Engineer: This site on Orf81 from Enterobacterales mixes charged and greasy side chains across helices, loops and a short strand. How does a nanobody satisfy the charges while covering the nonpolar surface?

The target is: MLSLIPHENSQISRSAITPYFNYEKAVALRRMALKAGASLPRYLLAPEITVLLDYLPDLRQRLLFDTLWNTGARINECLVLTPGDFELDGAGPFVTLKTLKQRHRGPGRPENGEALKRIVPLSDPAYVRRLQEYAATMKITRRKPLWPMKSDDTARNWLKAAVQRAERDGVTFTIPITPHTFRHSFAMHLLQNGLPFKVLQAYMGHQDTKSTEIYTRIFALDVGHQYGVRFSMDTLDARALLLP

The starting nanobody is: QVQLVESGGGVVQTGDSLMLSCTVSGHTSGIITDGWFRQTPRKQREFVAAISITGAILIYGNSVKGRFTVSRDNAKNMVYLRMNSLKPEDTAVYFCAVSFEDFKDARQPEKYNYWGQGTQVTVSS

The two are predicted to dock like this:
Amino acid sequence: MLSLIPHENSQISRSAITPYFNYEKAVALRRMALKAGASLPRYLLAPEITVLLDYLPDLRQRLLFDTLWNTGARINECLVLTPGDFELDGAGPFVTLKTLKQRHRGPGRPENGEALKRIVPLSDPAYVRRLQEYAATMKITRRKPLWPMKSDDTARNWLKAAVQRAERDGVTFTIPITPHTFRHSFAMHLLQNGLPFKVLQAYMGHQDTKSTEIYTRIFALDVGHQYGVRFSMDTLDARALLLP
Amino acid sequence: QVQLVESGGGVVQTGDSLMLSCTVSGHTSGIITDGWFRQTPRKQREFVAAISITGAILIYGNSVKGRFTVSRDNAKNMVYLRMNSLKPEDTAVYFCAVSFEDFKDARQPEKYNYWGQGTQVTVSS
């Protein structure tokens, strides 16, 4: 399972299938975030998420936050998910996330009670297997929620307990650990792996203006430095290109 | 190839504080964990503390929890170990190290890829 990148000879494809963590990019992104906004985004990298998930004691708790990590869902979007919201049998597994708007209905705008929907691909086959195993083990039918609670208080308490277990084991987190931490970490993980910002906005559901603003600043600087576009050209070289 | 250089060791009295520094340089792409270990002549290398590359997760050995603090300055590529309430039992050679492996293995010295040469800390009674 270390070799999730099977094709060493596929130079372009192998570059797109990067390791879980890149120190130089992580340091550069942190530095840019500091200069752009004074506050660091409160996010975890993939290895740090792995440690946090290990402190959740059972499959139900782990899968909840594993799902937040793999989808970027808001906790309230996640808690209403059923097996029917997942399409796992095709070439491209995905989940449909639903957000019920709380905002006031405008004049002339029809409102039939339907949620706003967005599709997030599930590109990690190990996560898909864990989800399938969970639903089968718990005998959760297609239309029943994957988790039994209706309030995010239970999920928050599970995280608090996990952090306390980590503290007793000598493991300390220096940022707040809340369900939203997973959503921030999802966004940063995708950006660090080269996802175009407009695609990320679609996965995030458009309405996260503060998080979107910080990502916009980081994305613009990261893209500029990644491509290294040069504007200067030697005059003799330029003339050589233009002359017959 | 990563180079690590520790500094800040010395002789102090019981109850004193001391701060060790580790400069990390070279090809640092892929580092996940910075760790501190210590060794006495007749004992195996003991895990002291570790910090994730972002600084978001800190891990401490049981013998130093509450007394030692690990931190990092990513702008300077430096890792620090602040040691408070030092005891004679803290006398050891302290090593910094870096790992490319999963952070959950941070306590295991065999999972670290590059090591510093160590700095001596001596705590007198």

Analyst: All structures and binding effects here are computed predictions, not measurements. Numbering runs sequentially along each chain, without an antibody scheme.

Engineer: Round one makes G30→W and I57→K in the binder. G30, in CDR1, grazes target Y23, while I57, in CDR2, packs against target E48, V51 and F173. Stronger binding or weaker?

Analyst: Much weaker, by prediction, with no reliable docking. Added bulk or buried charge could be responsible; the pair doesn't separate them.

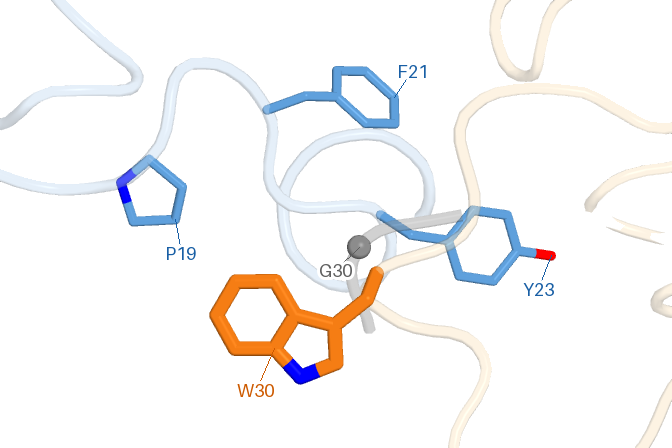
G30→W overlaid on the earlier pose near target P19, F21 and Y23, with old side chains gray, new ones orange and target residues blue. Dashes in these pictures mark polar contacts in a single prediction; the text counts only contacts that most of the models share.

Engineer: Next is I57→K alone, against that same patch. Keep it or drop it?

Analyst: Drop it; predicted binding suffers badly and no convincing pose emerges. Although target E48 is acidic, its neighbors V51 and F173 probably make this a poor place to bury a charge.

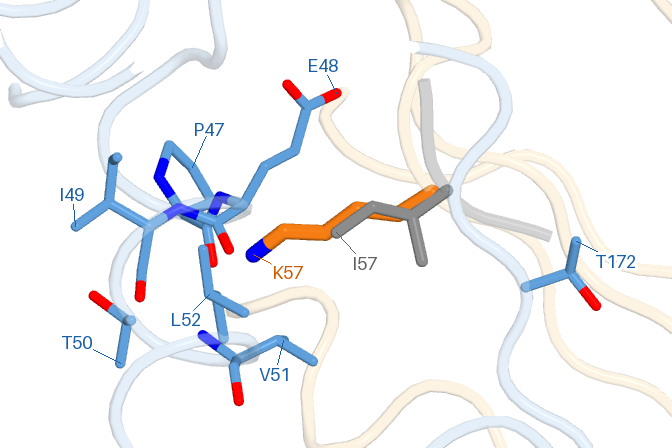
I57→K overlaid on the earlier pose near target E48, V51 and T172.

Engineer: In CDR3, F103 rests on target V51 and K104 barely reaches it. Are F103→Y and K104→Q harmful or helpful?

Analyst: Very harmful in the prediction, which cannot place the binder confidently. A hydroxyl may suit that nonpolar contact poorly, or the lost positive charge may matter.

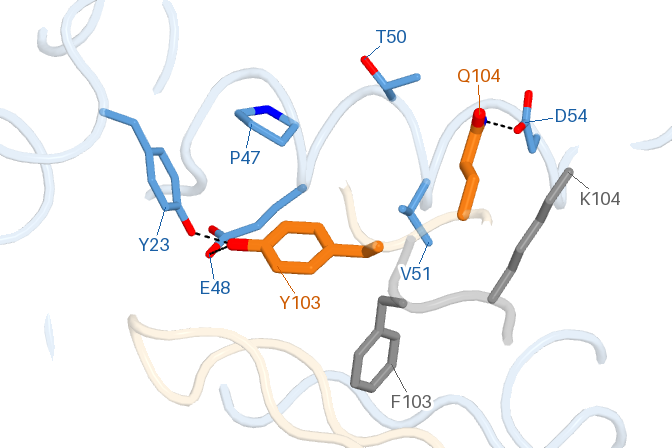
F103→Y and K104→Q near target P47, T50, V51 and D54.

Engineer: Binder I53 packs on target Y23. L58 pairs its backbone with target T172 and leans on T174. How do I53→Y and L58→H compare with the working design?

Analyst: They probably underperform it by a wide margin, with no dependable pose. Either ring might fit badly where an aliphatic side chain sat.

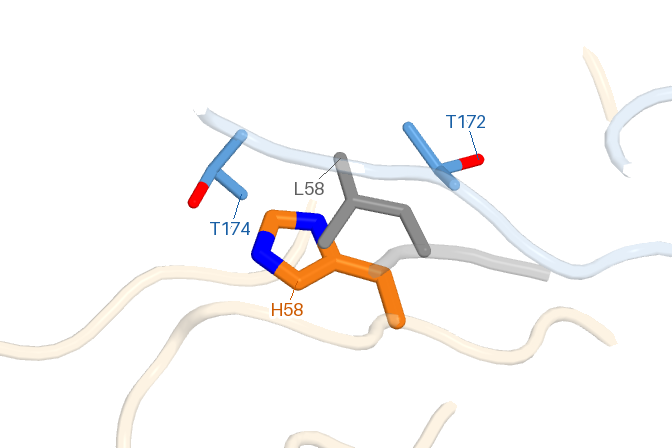
L58→H beside target T172 and T174.

Engineer: Binder S52 hydrogen-bonds to target E48 and packs against it, and F103 covers target V51. Do S52→R and F103→L leave binding better or worse?

Analyst: Far worse, as modelled, and the placement is uncertain. Arginine may be too long for serine's space, but this round cannot apportion blame.

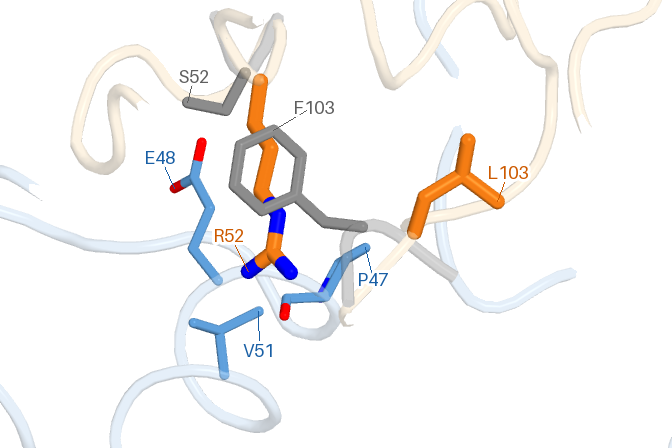
S52→R and F103→L overlaid on the earlier pose near target P47, E48 and V51.

Engineer: What would you expect from D102→K with F103→V? Binder D102 skims target P47 and T50, beside F103's contact with V51.

Analyst: Probably much weaker binding; no credible complex appears. Valine may be too short, or the charge reversal may disturb CDR3.

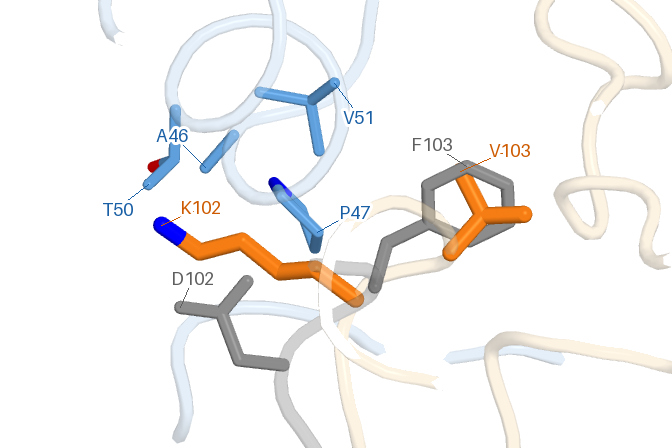
D102→K and F103→V overlaid on the earlier pose near target A46, P47, T50 and V51.

Engineer: Binder I59 packs against target V171. Is I59→S stronger or weaker?

Analyst: Predicted to be far weaker, without a settled pose. Small, polar serine likely leaves that valine uncovered. The starting sequence remains the working design.

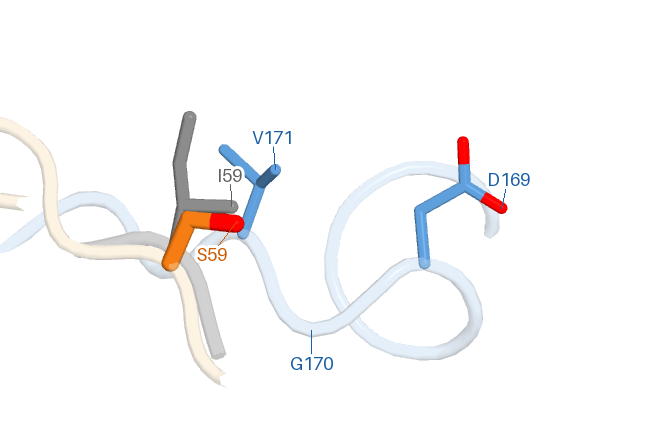
I59→S near target D169, G170 and V171.

Engineer: Now I31→K and I57→V. Binder I31 brushes target F21 and Y23, and I57 sits on E48, V51 and F173. Keep or drop?

Analyst: Keep them; predicted binding improves, so this becomes the working design. K31 only brushes Y23, while V57 holds E48 and F173 but gives up V51. Elsewhere, binder T28 gains a hydrogen bond to target E24, T54 packs on target V27, and K65 on target G170. Valine preserves the nonpolar character that lysine lacked at 57 and may let the loops settle differently, though neither edit earns the credit alone.

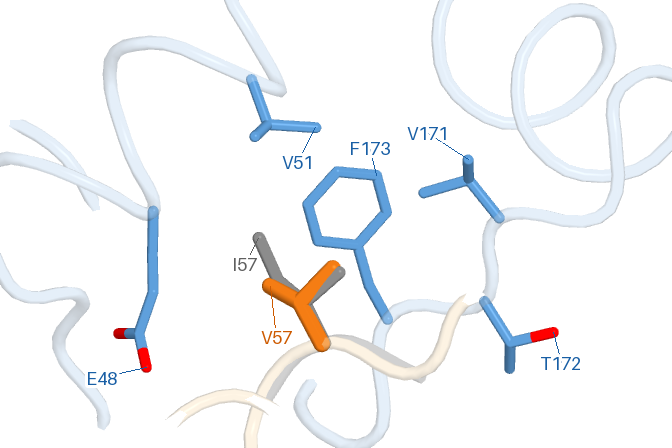
I57→V among target E48, V51, V171, T172 and F173.

Engineer: Binder T33, in CDR1, has no persistent contact with the target. Is T33→S harmful or helpful?

Analyst: Helpful, the prediction says, and it joins the working design. S33 makes no lasting contact either, so the contacts don't explain the gain.

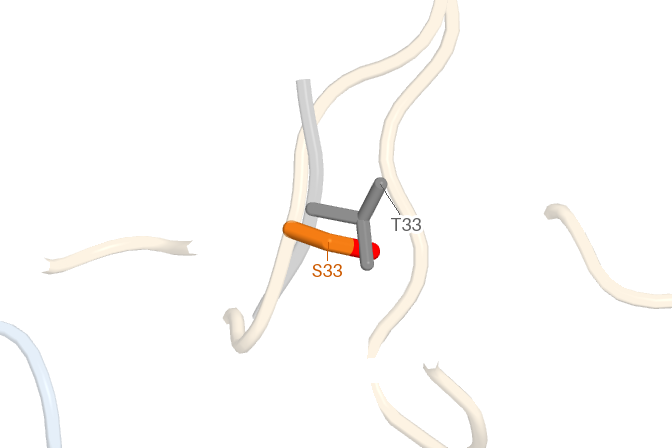
T33→S, with no target residue close enough to draw.

Engineer: Evaluate K31→L with L58→T. Binder K31 lightly touches target Y23 and E24, while L58 pairs with T172 and packs on T174.

Analyst: The variant probably falls far short of the working design, and its pose is unreliable. Both pairs that replace L58 fare badly, hinting that leucine's packing matters, but neither isolates it.

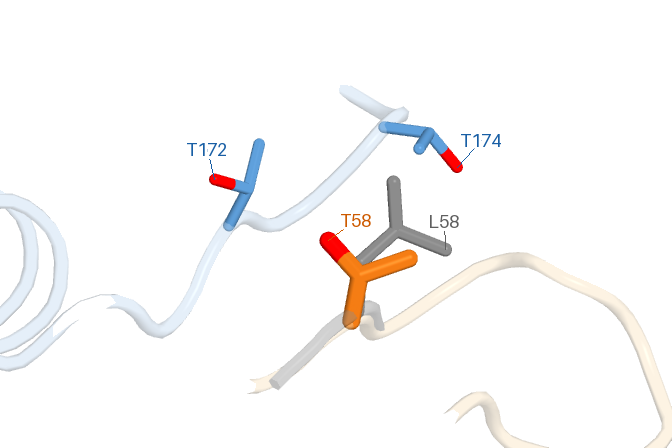
L58→T beside target T172 and T174.

Engineer: Take F103→L with K104→R. In the working design, F103 packs on target V51, while K104 packs on target T50 and forms a salt bridge with D54. Better or worse?

Analyst: Better in the prediction, and both carry forward. L103 touches target P47 and E48 as well as V51. R104 retains T50 and the salt bridge and adds V51. Binder S29 also gains hydrogen bonds to target N22 and E24. Leucine may nestle closer than a flat ring while arginine preserves the charge, but their contributions are inseparable. This also casts suspicion on S52→R in round five, although the background differs.

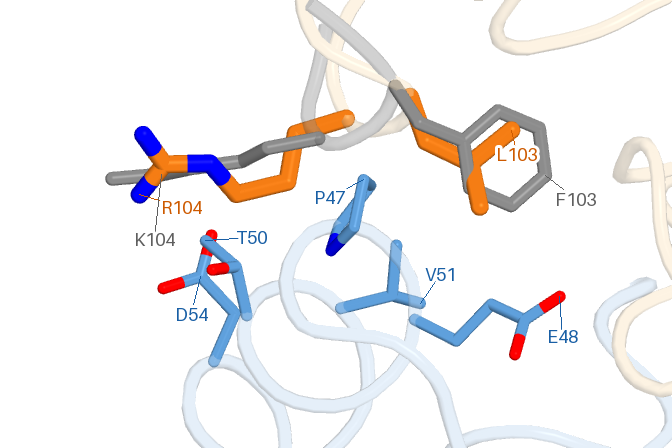
F103→L and K104→R against target P47, E48, T50, V51 and D54.

Engineer: What should S52→T do, given serine's hydrogen bond and packing with target E48?

Analyst: Probably weaken binding, so it is left behind. T52 keeps both interactions, but binder S29 loses its backbone hydrogen bond to target E24, and R104 loses target V51. The extra methyl may nudge the binder out of position.

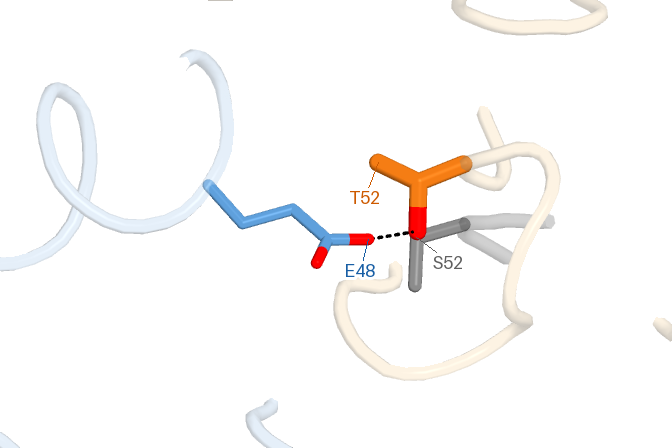
S52→T beside target E48.

Engineer: Consider S29→R and S52→M. Binder S29 hydrogen-bonds to target N22 and, through backbone, E24; S52 bonds to E48. Stronger or weaker?

Analyst: Much weaker, as computed. R29 merely grazes target Y20 and N22, and M52 packs on P47 and E48 without the hydrogen bond. Binder A56 gains packing on E48, but I32 loses target P47, and I53 loses Y23 and V27. The longer side chains plausibly displace the loops.

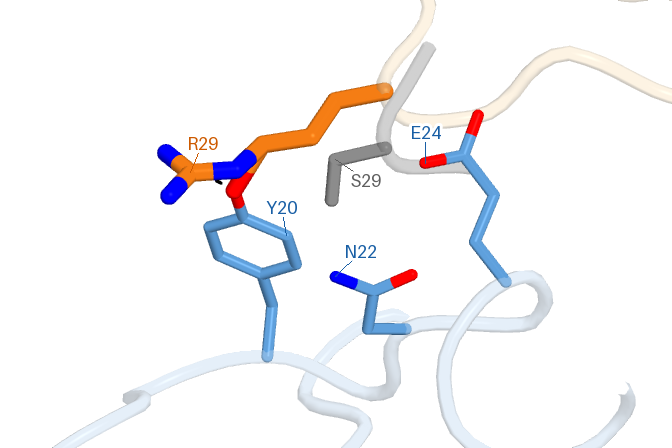
S29→R near target Y20, N22 and E24.

Engineer: Then S52→Q and G55→R. Binder S52 engages target E48, and G55's backbone hydrogen-bonds to target T174. Keep or drop?

Analyst: Drop them; predicted binding falls sharply, with no trustworthy pose. Glutamine may crowd E48, or the CDR2 turn may need glycine's flexibility.

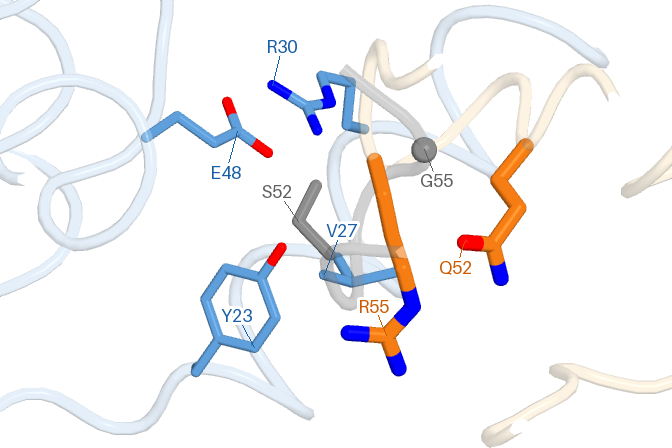
S52→Q and G55→R near target Y23, V27, R30 and E48.

Engineer: Which design comes out best overall?

Analyst: The one from round eleven, carrying I31→K, T33→S, I57→V, F103→L and K104→R. It is predicted to bind far better than the start, with a confidently modelled interface.

Its sequence is: QVQLVESGGGVVQTGDSLMLSCTVSGHTSGKISDGWFRQTPRKQREFVAAISITGAVLIYGNSVKGRFTVSRDNAKNMVYLRMNSLKPEDTAVYFCAVSFEDLRDARQPEKYNYWGQGTQVTVSS

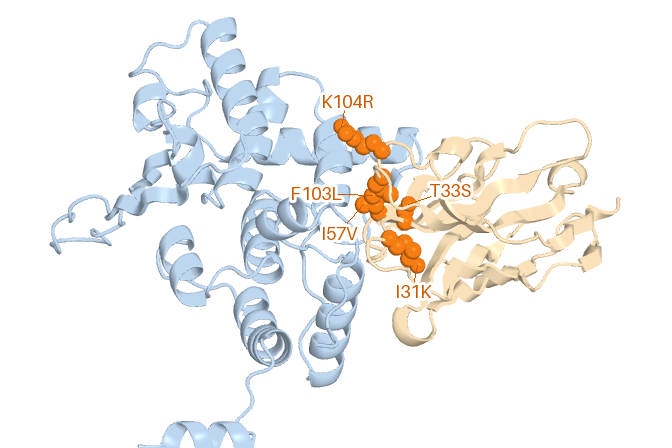
The final complex, with the target pale blue, the binder pale orange and the changed side chains as orange spheres.

Engineer: So what does this target want from a binder?

Analyst: The predictions favor a CDR2 that pairs its backbone with the target's G170 to T174 stretch and offers small hydroxyl side chains, S52 and T54, to target E48. Around these, they favor aliphatic packing: binder I53 on Y23 and V27, V57 on F173, L58 on T174 and I59 on V171. In CDR3, leucine at 103 suits target P47 and V51, alongside positive residues at 104 and 107 for target D54 and D169. In CDR1, T28 and S29 supply hydrogen bonds around target N22 and E24.

The clearest things to avoid are lysine at 57, serine at 59 and even modest extra bulk at 52. Replacing S29, G55 or L58 also looks risky, though that evidence comes only from paired edits.